# Substitutions in a minibinder against a bacterial cupin domain-containing protein

Target sequence: MVKAVDIQAALATRPVLRGRGPDTPEGEVAEAFATLAAFREGGVFAGGFAGDTAWERHSKGDELVQVLSGETTLTILTDEGPQVLEMKAGMLAVVPRGCWHRFQAPDGVTLLTATPQPTDHSTAQDPRLEE

Starting minibinder, 91 residues: NKYEVLKEFEVEVLGEKFTAKIRKNSISFESKDGLASAEAFREPDNVKIVVRYKKRFRSQIPPLSALSVEEVVKLMKEALRDFLKEMRAKE

Predicted starting complex, target first:
């Protein structure tokens, strides 16, 4: 049975992750993000945070990212260098498969994503280089 | 308390032994040399599985599932096996 999901209700029981950095324990990130639905080989997720993420990439497919509230800088590393997107509520972006990207949201952001799983992570300054 | 180990046992992944520990809201596997690990973080409506080898890690959040401890352990073993095969092939 297909059903609608109330995103606000799903997030109401979860903390907003403040002071997020690339080294924030993944258990704390897990507490902040809700799994809303299965979608293809991944899911639809939502969560709120302030701070910065590690570099992420999704080798299995493109990721849809929508800002539900607040604002963020989204940096996507491409063959032509960093693409820096300033995003606020009402905007979306598609992160291409395999591209390292990260979010910086000093004043906070709530994201809705359709994300292929799994996710690779790197805390390196340039994640494309060997460690 | 959430850090209390409720159960401890061994699991084997790719012929390597890991110490497995079950806590109230998490499960961890740790290799004897400390270079490889897996963690699962259990929330009421999801679980997040994180596997690590040296400086790299990979995460997975299965969509909308109420997984038993047994099912989570199975997923952790599978994720860790796949990740370690990939990471060690690059060495």

The site on the cupin domain-containing protein combined a strand with a neighbouring helix. Binder strand 6 paired with the backbone of target Thr119 and His121, beside Pro118, while binder strands 4 and 5 faced the target helix bearing Glu26, Gly27, Ala30 and Glu31. From a loop, binder Ile61 reached target Phe45. All structures and binding outcomes described here were computed by a predictive model, and none was measured.

## Variant 1: Q60D

Q60D, in binder strand 6, was predicted to improve binding and became the current lead. Aspartate lay against target Pro118 just as glutamine had. The differences appeared elsewhere: binder Lys55 gained backbone hydrogen bonding to target Thr123 and contact with Ala124, while binder Ser59 stopped packing against target His121. The benefit may therefore have come indirectly, through longer strand pairing.

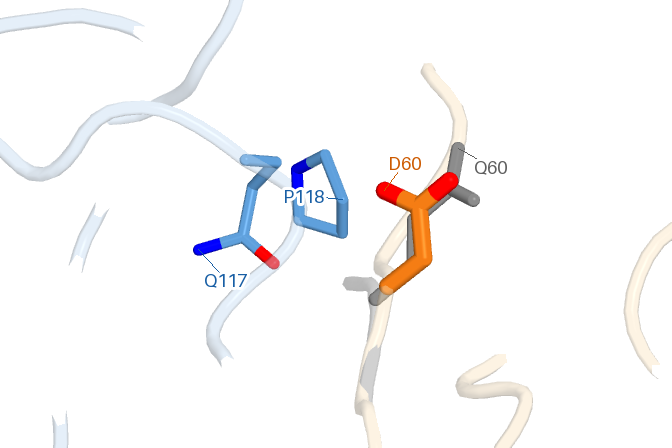
Q60D near target Gln117 and Pro118, with the old side chain in gray, the new one in orange and target residues in blue. These views use one predicted model apiece and draw its polar contacts as dashes; the text goes by what most predictions agree on, which may be fewer bonds.

## Variant 2: E43N+N46H+F57A

With E43N+N46H+F57A, predicted affinity stayed about the same, and the lead was kept. Binder Asn43 gave up glutamate's salt bridge to target Arg14, which binder Asp45 took over. Binder His46 hydrogen-bonded to the backbone of target Ala30, where asparagine had bonded to Thr35. Binder Ala57 lost the ring's packing against target Glu26 and His121, and the recent contacts of binder Lys55 disappeared. Gains and losses may have cancelled.

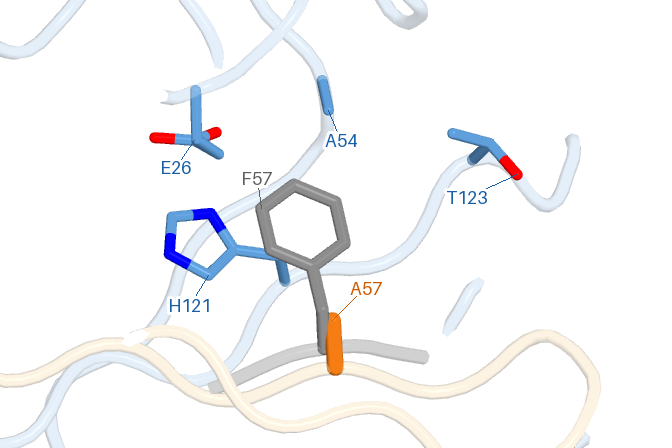
F57A with target Glu26, Ala54, His121 and Thr123.

## Variant 3: F57A

F57A alone was expected to bind about as well as the current lead and was not adopted. Alanine in strand 6 no longer reached target Glu26, but it kept the backbone hydrogen bond and packing with His121. Binder Glu43 also lost its salt bridge to target Arg14. The phenyl ring seemed dispensable, perhaps because strand pairing relies on main-chain atoms.

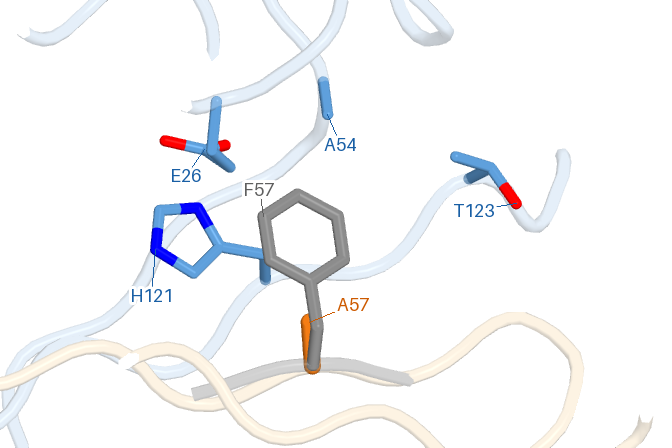
F57A on its own, among target Glu26, Ala54, His121 and Thr123.

## Variant 4: R58Y

Predicted affinity decreased with R58Y, which was set aside. In strand 6, arginine had rested on target Pro118 and formed a salt bridge with Asp120. Tyrosine only lay against Asp120. A neutral ring cannot supply a countercharge, so the missing ion pair and proline contact were plausible causes.

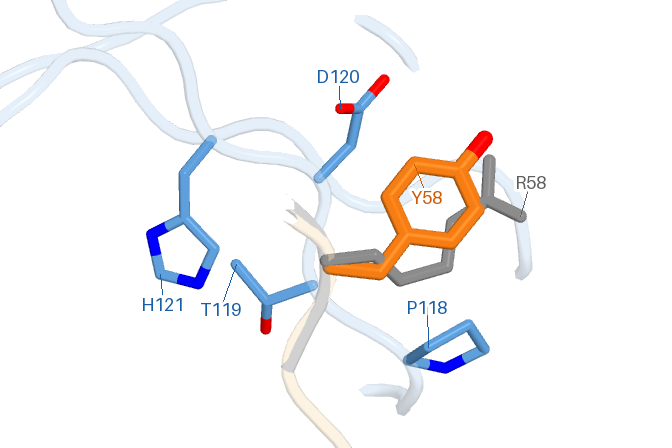
R58Y alongside target Pro118, Thr119, Asp120 and His121.

## Variant 5: K48Y+F57A+R58K

K48Y+F57A+R58K was expected to be a stronger binder and became the current lead. In strand 5, binder Tyr48 replaced lysine's salt bridge to target Glu26 with a hydrogen bond and also touched Ala30. Binder Ala57 stayed paired with target His121, and binder Lys58 preserved arginine's contacts, though binder Asn46 lost its hydrogen bond to target Thr35. Tyrosine's hydroxyl and ring plausibly suited this partly polar helix face, but no variant separated K48Y from R58K.

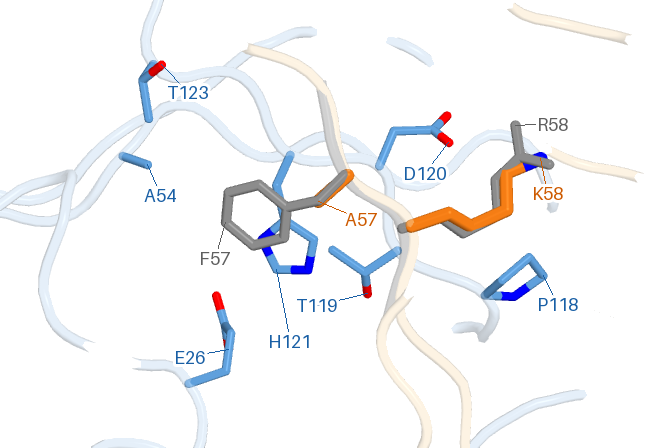
F57A and R58K with target Glu26, Ala54, Pro118, Thr119, Asp120, His121 and Thr123.

## Variant 6: E39N+A57L+K58N

E39N+A57L+K58N was predicted to impair binding severely and was dropped. The binder shifted on the target. Its Leu57 still touched target His121 but lacked the backbone hydrogen bond, and its Asn58 lost the salt bridge to target Asp120 and only grazed Pro118. Binder position 39, in strand 4, made marginal contact before and after. Disruption along strand 6 was a likely cause, although the substitutions were confounded.

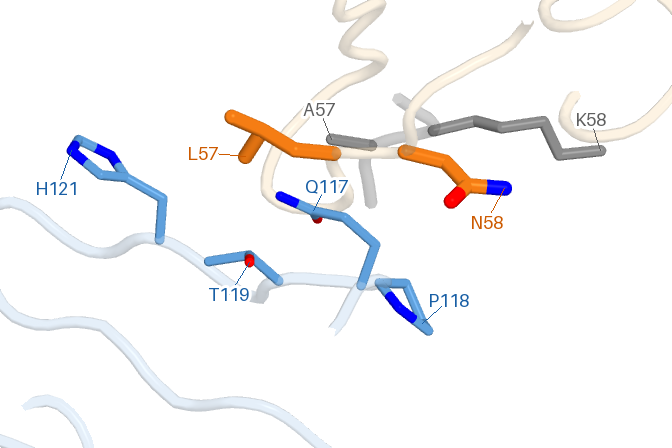
A57L and K58N near target Gln117, Pro118, Thr119 and His121, with the old binder superimposed on the new pose.

## Variant 7: A57L

By itself, A57L was expected to give a weaker binder, so alanine stayed. Leucine retained both backbone bonding and packing with target His121. Despite some gains elsewhere, binder Lys55 lost its backbone pairing with target Thr123, and binder Arg56 came away from target Trp100 and Ser122. Leucine's branched shape may have unsettled this stretch; size alone was a poor explanation, since phenylalanine had been tolerated.

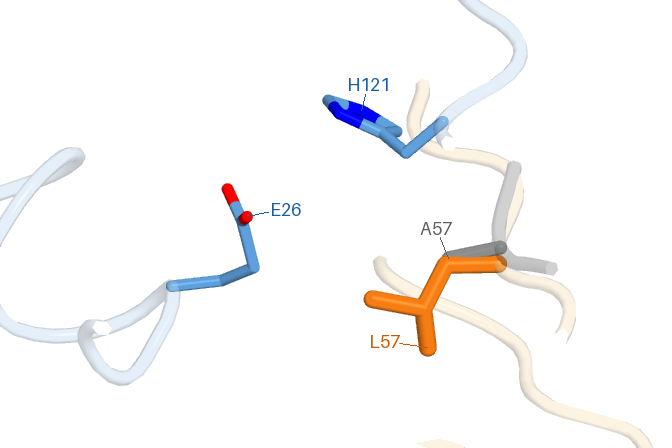
A57L beside target Glu26 and His121.

## Variant 8: D60F

D60F left predicted affinity essentially unchanged and was not carried forward. Phenylalanine met target Pro118, as aspartate had. Binder Asn46 and Ile61 gained hydrogen bonds to target Thr35 and Gln117, respectively, while binder Phe41 and Tyr48 lost contact with target Ala30, possibly an even trade.

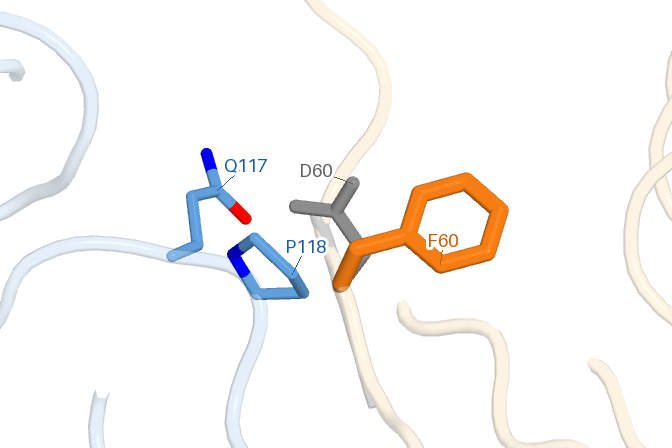
D60F next to target Gln117 and Pro118.

## Variant 9: V50E

V50E, in strand 5, was predicted to impair binding, and the lead stood. Valine had rested against target Glu26. Glutamate kept that contact but brought its own negative charge close to the target's carboxylate, making repulsion the likely cost.

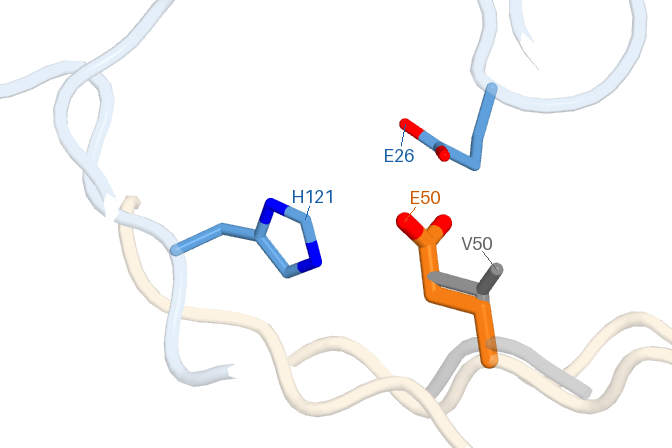
V50E with target Glu26 and His121.

## Variant 10: D60Y

Predicted affinity decreased with D60Y, so aspartate remained. Tyrosine also lay against target Pro118, and binder Glu43 gained contact with target Ala30. These contacts did not explain why tyrosine fared worse when the similar phenylalanine had been tolerated.

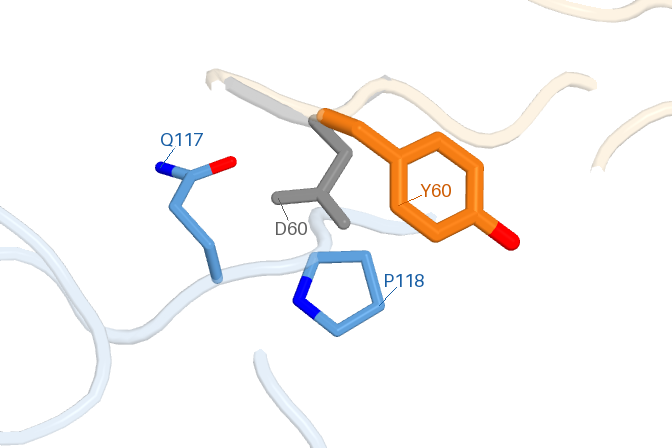
D60Y next to target Gln117 and Pro118.

## Variant 11: V50Y

Predicted affinity increased with V50Y, which joined the current lead. Whereas valine had touched only target Glu26, tyrosine reached both Glu26 and His121, and binder Ser59 regained its packing against that histidine. A long, uncharged aromatic side chain probably helped by spanning the target's helix and strand without repelling the glutamate.

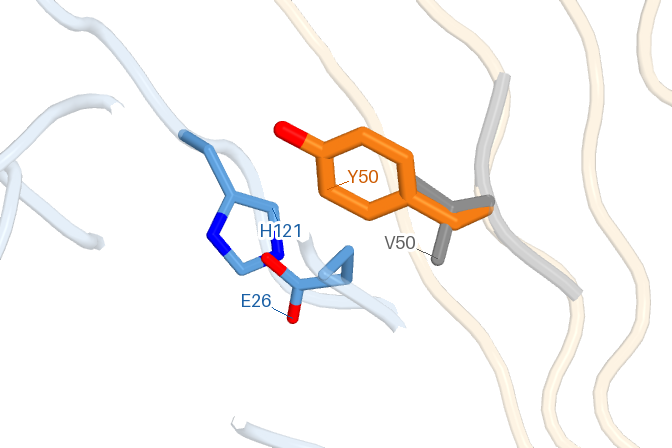
V50Y with target Glu26 and His121.

## Variant 12: F41S

F41S was expected to be a far weaker binder and was discarded. From strand 4, phenylalanine had covered target Glu26, Gly27 and Ala30. With serine, the binder could not be placed reliably, so its new contacts were unknown. Glycine and alanine leave a shallow helix surface that suits a broad ring, and a small polar side chain presumably could not cover it.

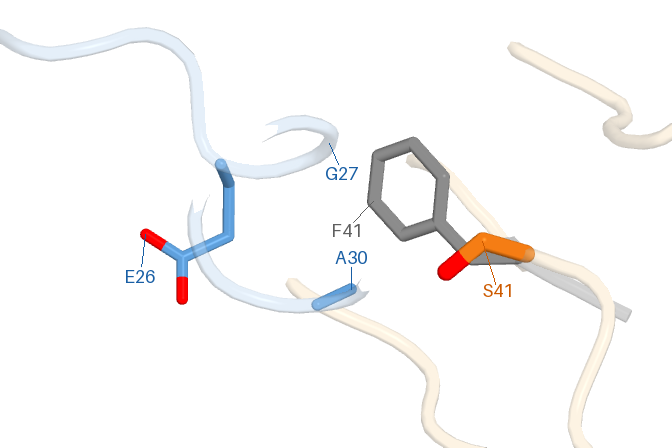
F41S near target Glu26, Gly27 and Ala30, with the variant superimposed on the earlier design's pose.

## Variant 13: P63Y

P63Y was predicted to have little effect on binding, leaving the lead unchanged. Proline in this binder loop had made no consistent contact. Tyrosine touched target Thr35, Ala38 and Gly42 and hydrogen-bonded to the Gly42 backbone. Losing proline's rigidity may have offset these additions; more contact did not guarantee a better prediction.

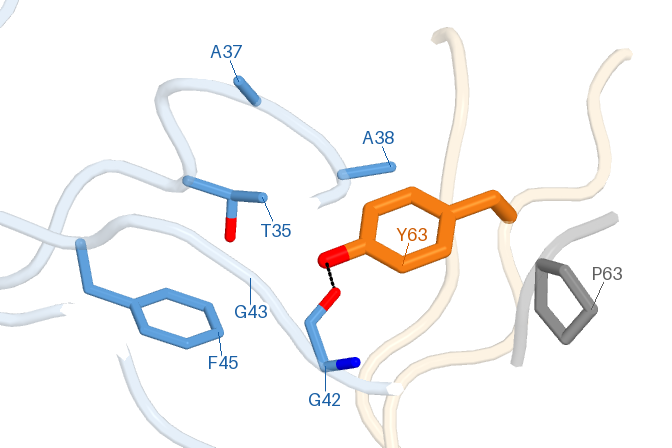
P63Y among target Thr35, Ala37, Ala38, Gly42, Gly43 and Phe45.

## Variant 14: A57N

With A57N, predicted affinity decreased sharply, and alanine was retained. Asparagine preserved the backbone hydrogen bond and packing with target His121. Binder Tyr48 lost its hydrogen bond to target Glu26, while binder Asn46 gained one to target Thr35. A polar amide may have been costly to enclose here, but the contacts did not account for so large a drop.

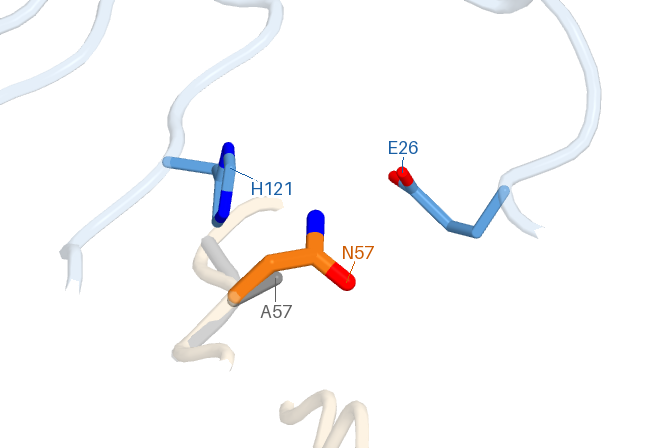
A57N beside target Glu26 and His121.

## Variant 15: N46H

N46H, in strand 5, was expected to bind much like the current lead and was not kept. Asparagine had only brushed target Thr35, whereas histidine packed against it and formed a hydrogen bond. Such a bond may gain little when it merely replaces bonds to water.

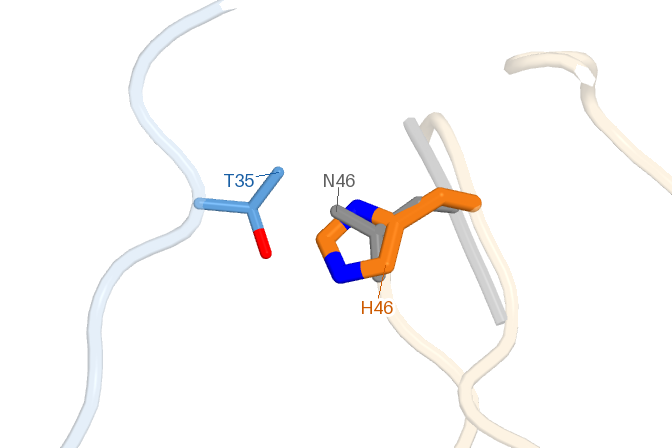
N46H facing target Thr35.

## Variant 16: K2T+F41I+K55G

K2T+F41I+K55G was predicted to impair binding and was set aside. Binder Thr2 lost lysine's salt bridge to target Glu31, and binder Ile41 scarcely reached the helix patch that phenylalanine had covered. In the loop before strand 6, binder Gly55 stayed paired with target Thr123 but lost contact with Ala124 and Glu131. Any of these losses could have contributed.

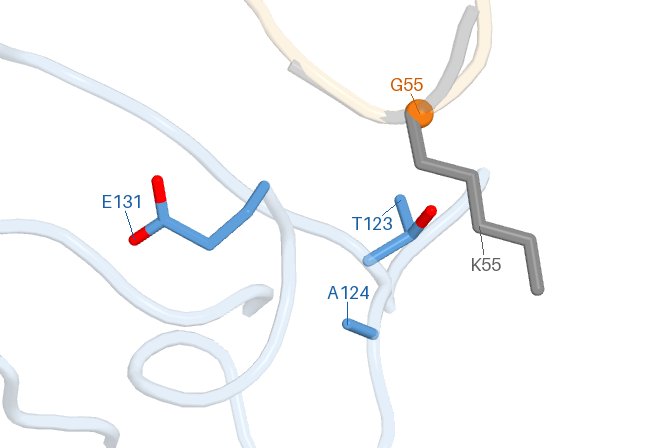
K55G near target Thr123, Ala124 and Glu131.

## Variant 17: I61V+P63Y+K74S

Predicted affinity held about level with I61V+P63Y+K74S, and the lead stayed as it was. Binder Val61 maintained isoleucine's hydrophobic contact with target Phe45, and binder Tyr63 added contacts with target Thr35, Ala37 and Ala38. Position 74, in the binder's helix, had no persistent contact with either side chain. Extra packing from the loop again brought no evident benefit.

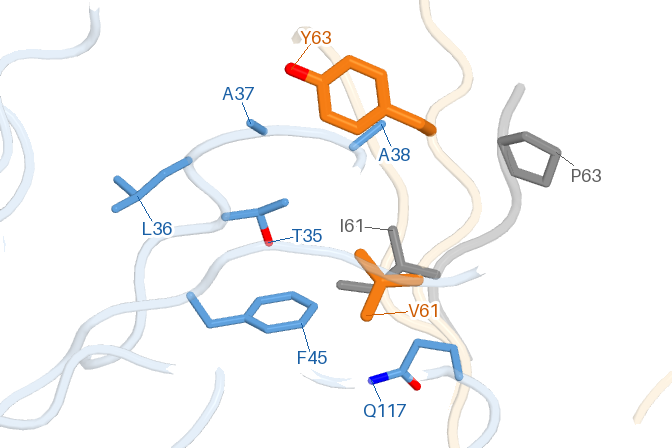
P63Y and I61V with target Thr35, Leu36, Ala37, Ala38, Phe45 and Gln117.

## The final design: K48Y+V50Y+F57A+R58K+Q60D

Variant 11 was the best design overall and was expected to be a far stronger binder than the starting one, with a confidently predicted interface.

Final sequence: NKYEVLKEFEVEVLGEKFTAKIRKNSISFESKDGLASAEAFREPDNVYIYVRYKKRAKSDIPPLSALSVEEVVKLMKEALRDFLKEMRAKE

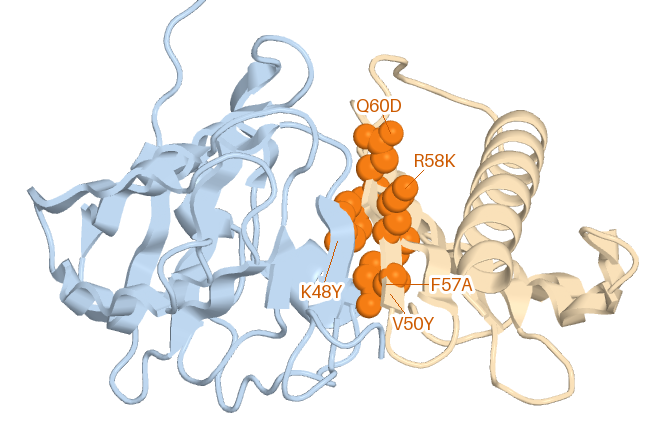
The final complex, with the target in pale blue, the binder in pale orange and side chains that differ from the start as orange spheres.

## What this target wanted from a binder

The predictions favored backbone pairing from binder positions 55, 57 and 59 to target Thr123, His121 and Thr119, together with aromatic cover over the target helix. Binder Phe41 lay across target Glu26, Gly27 and Ala30, binder Tyr48 hydrogen-bonded to target Glu26, and binder Tyr50 spanned target Glu26 and His121.

Along binder strand 6, they favored alanine or phenylalanine at 57 and arginine or lysine at 58, near target Pro118 and Asp120, although the salt bridge was not evident in the final model. Aspartate at binder position 60 did better than glutamine or tyrosine and about as well as phenylalanine. A hydrophobic side chain at binder position 61 maintained contact with target Phe45.

The predictions argued against serine in place of the binder's ring at 41, a negative charge at 50, leucine or asparagine at 57, and an uncharged residue at 58. Added contacts from binder positions 46 and 63 offered no clear predicted gain.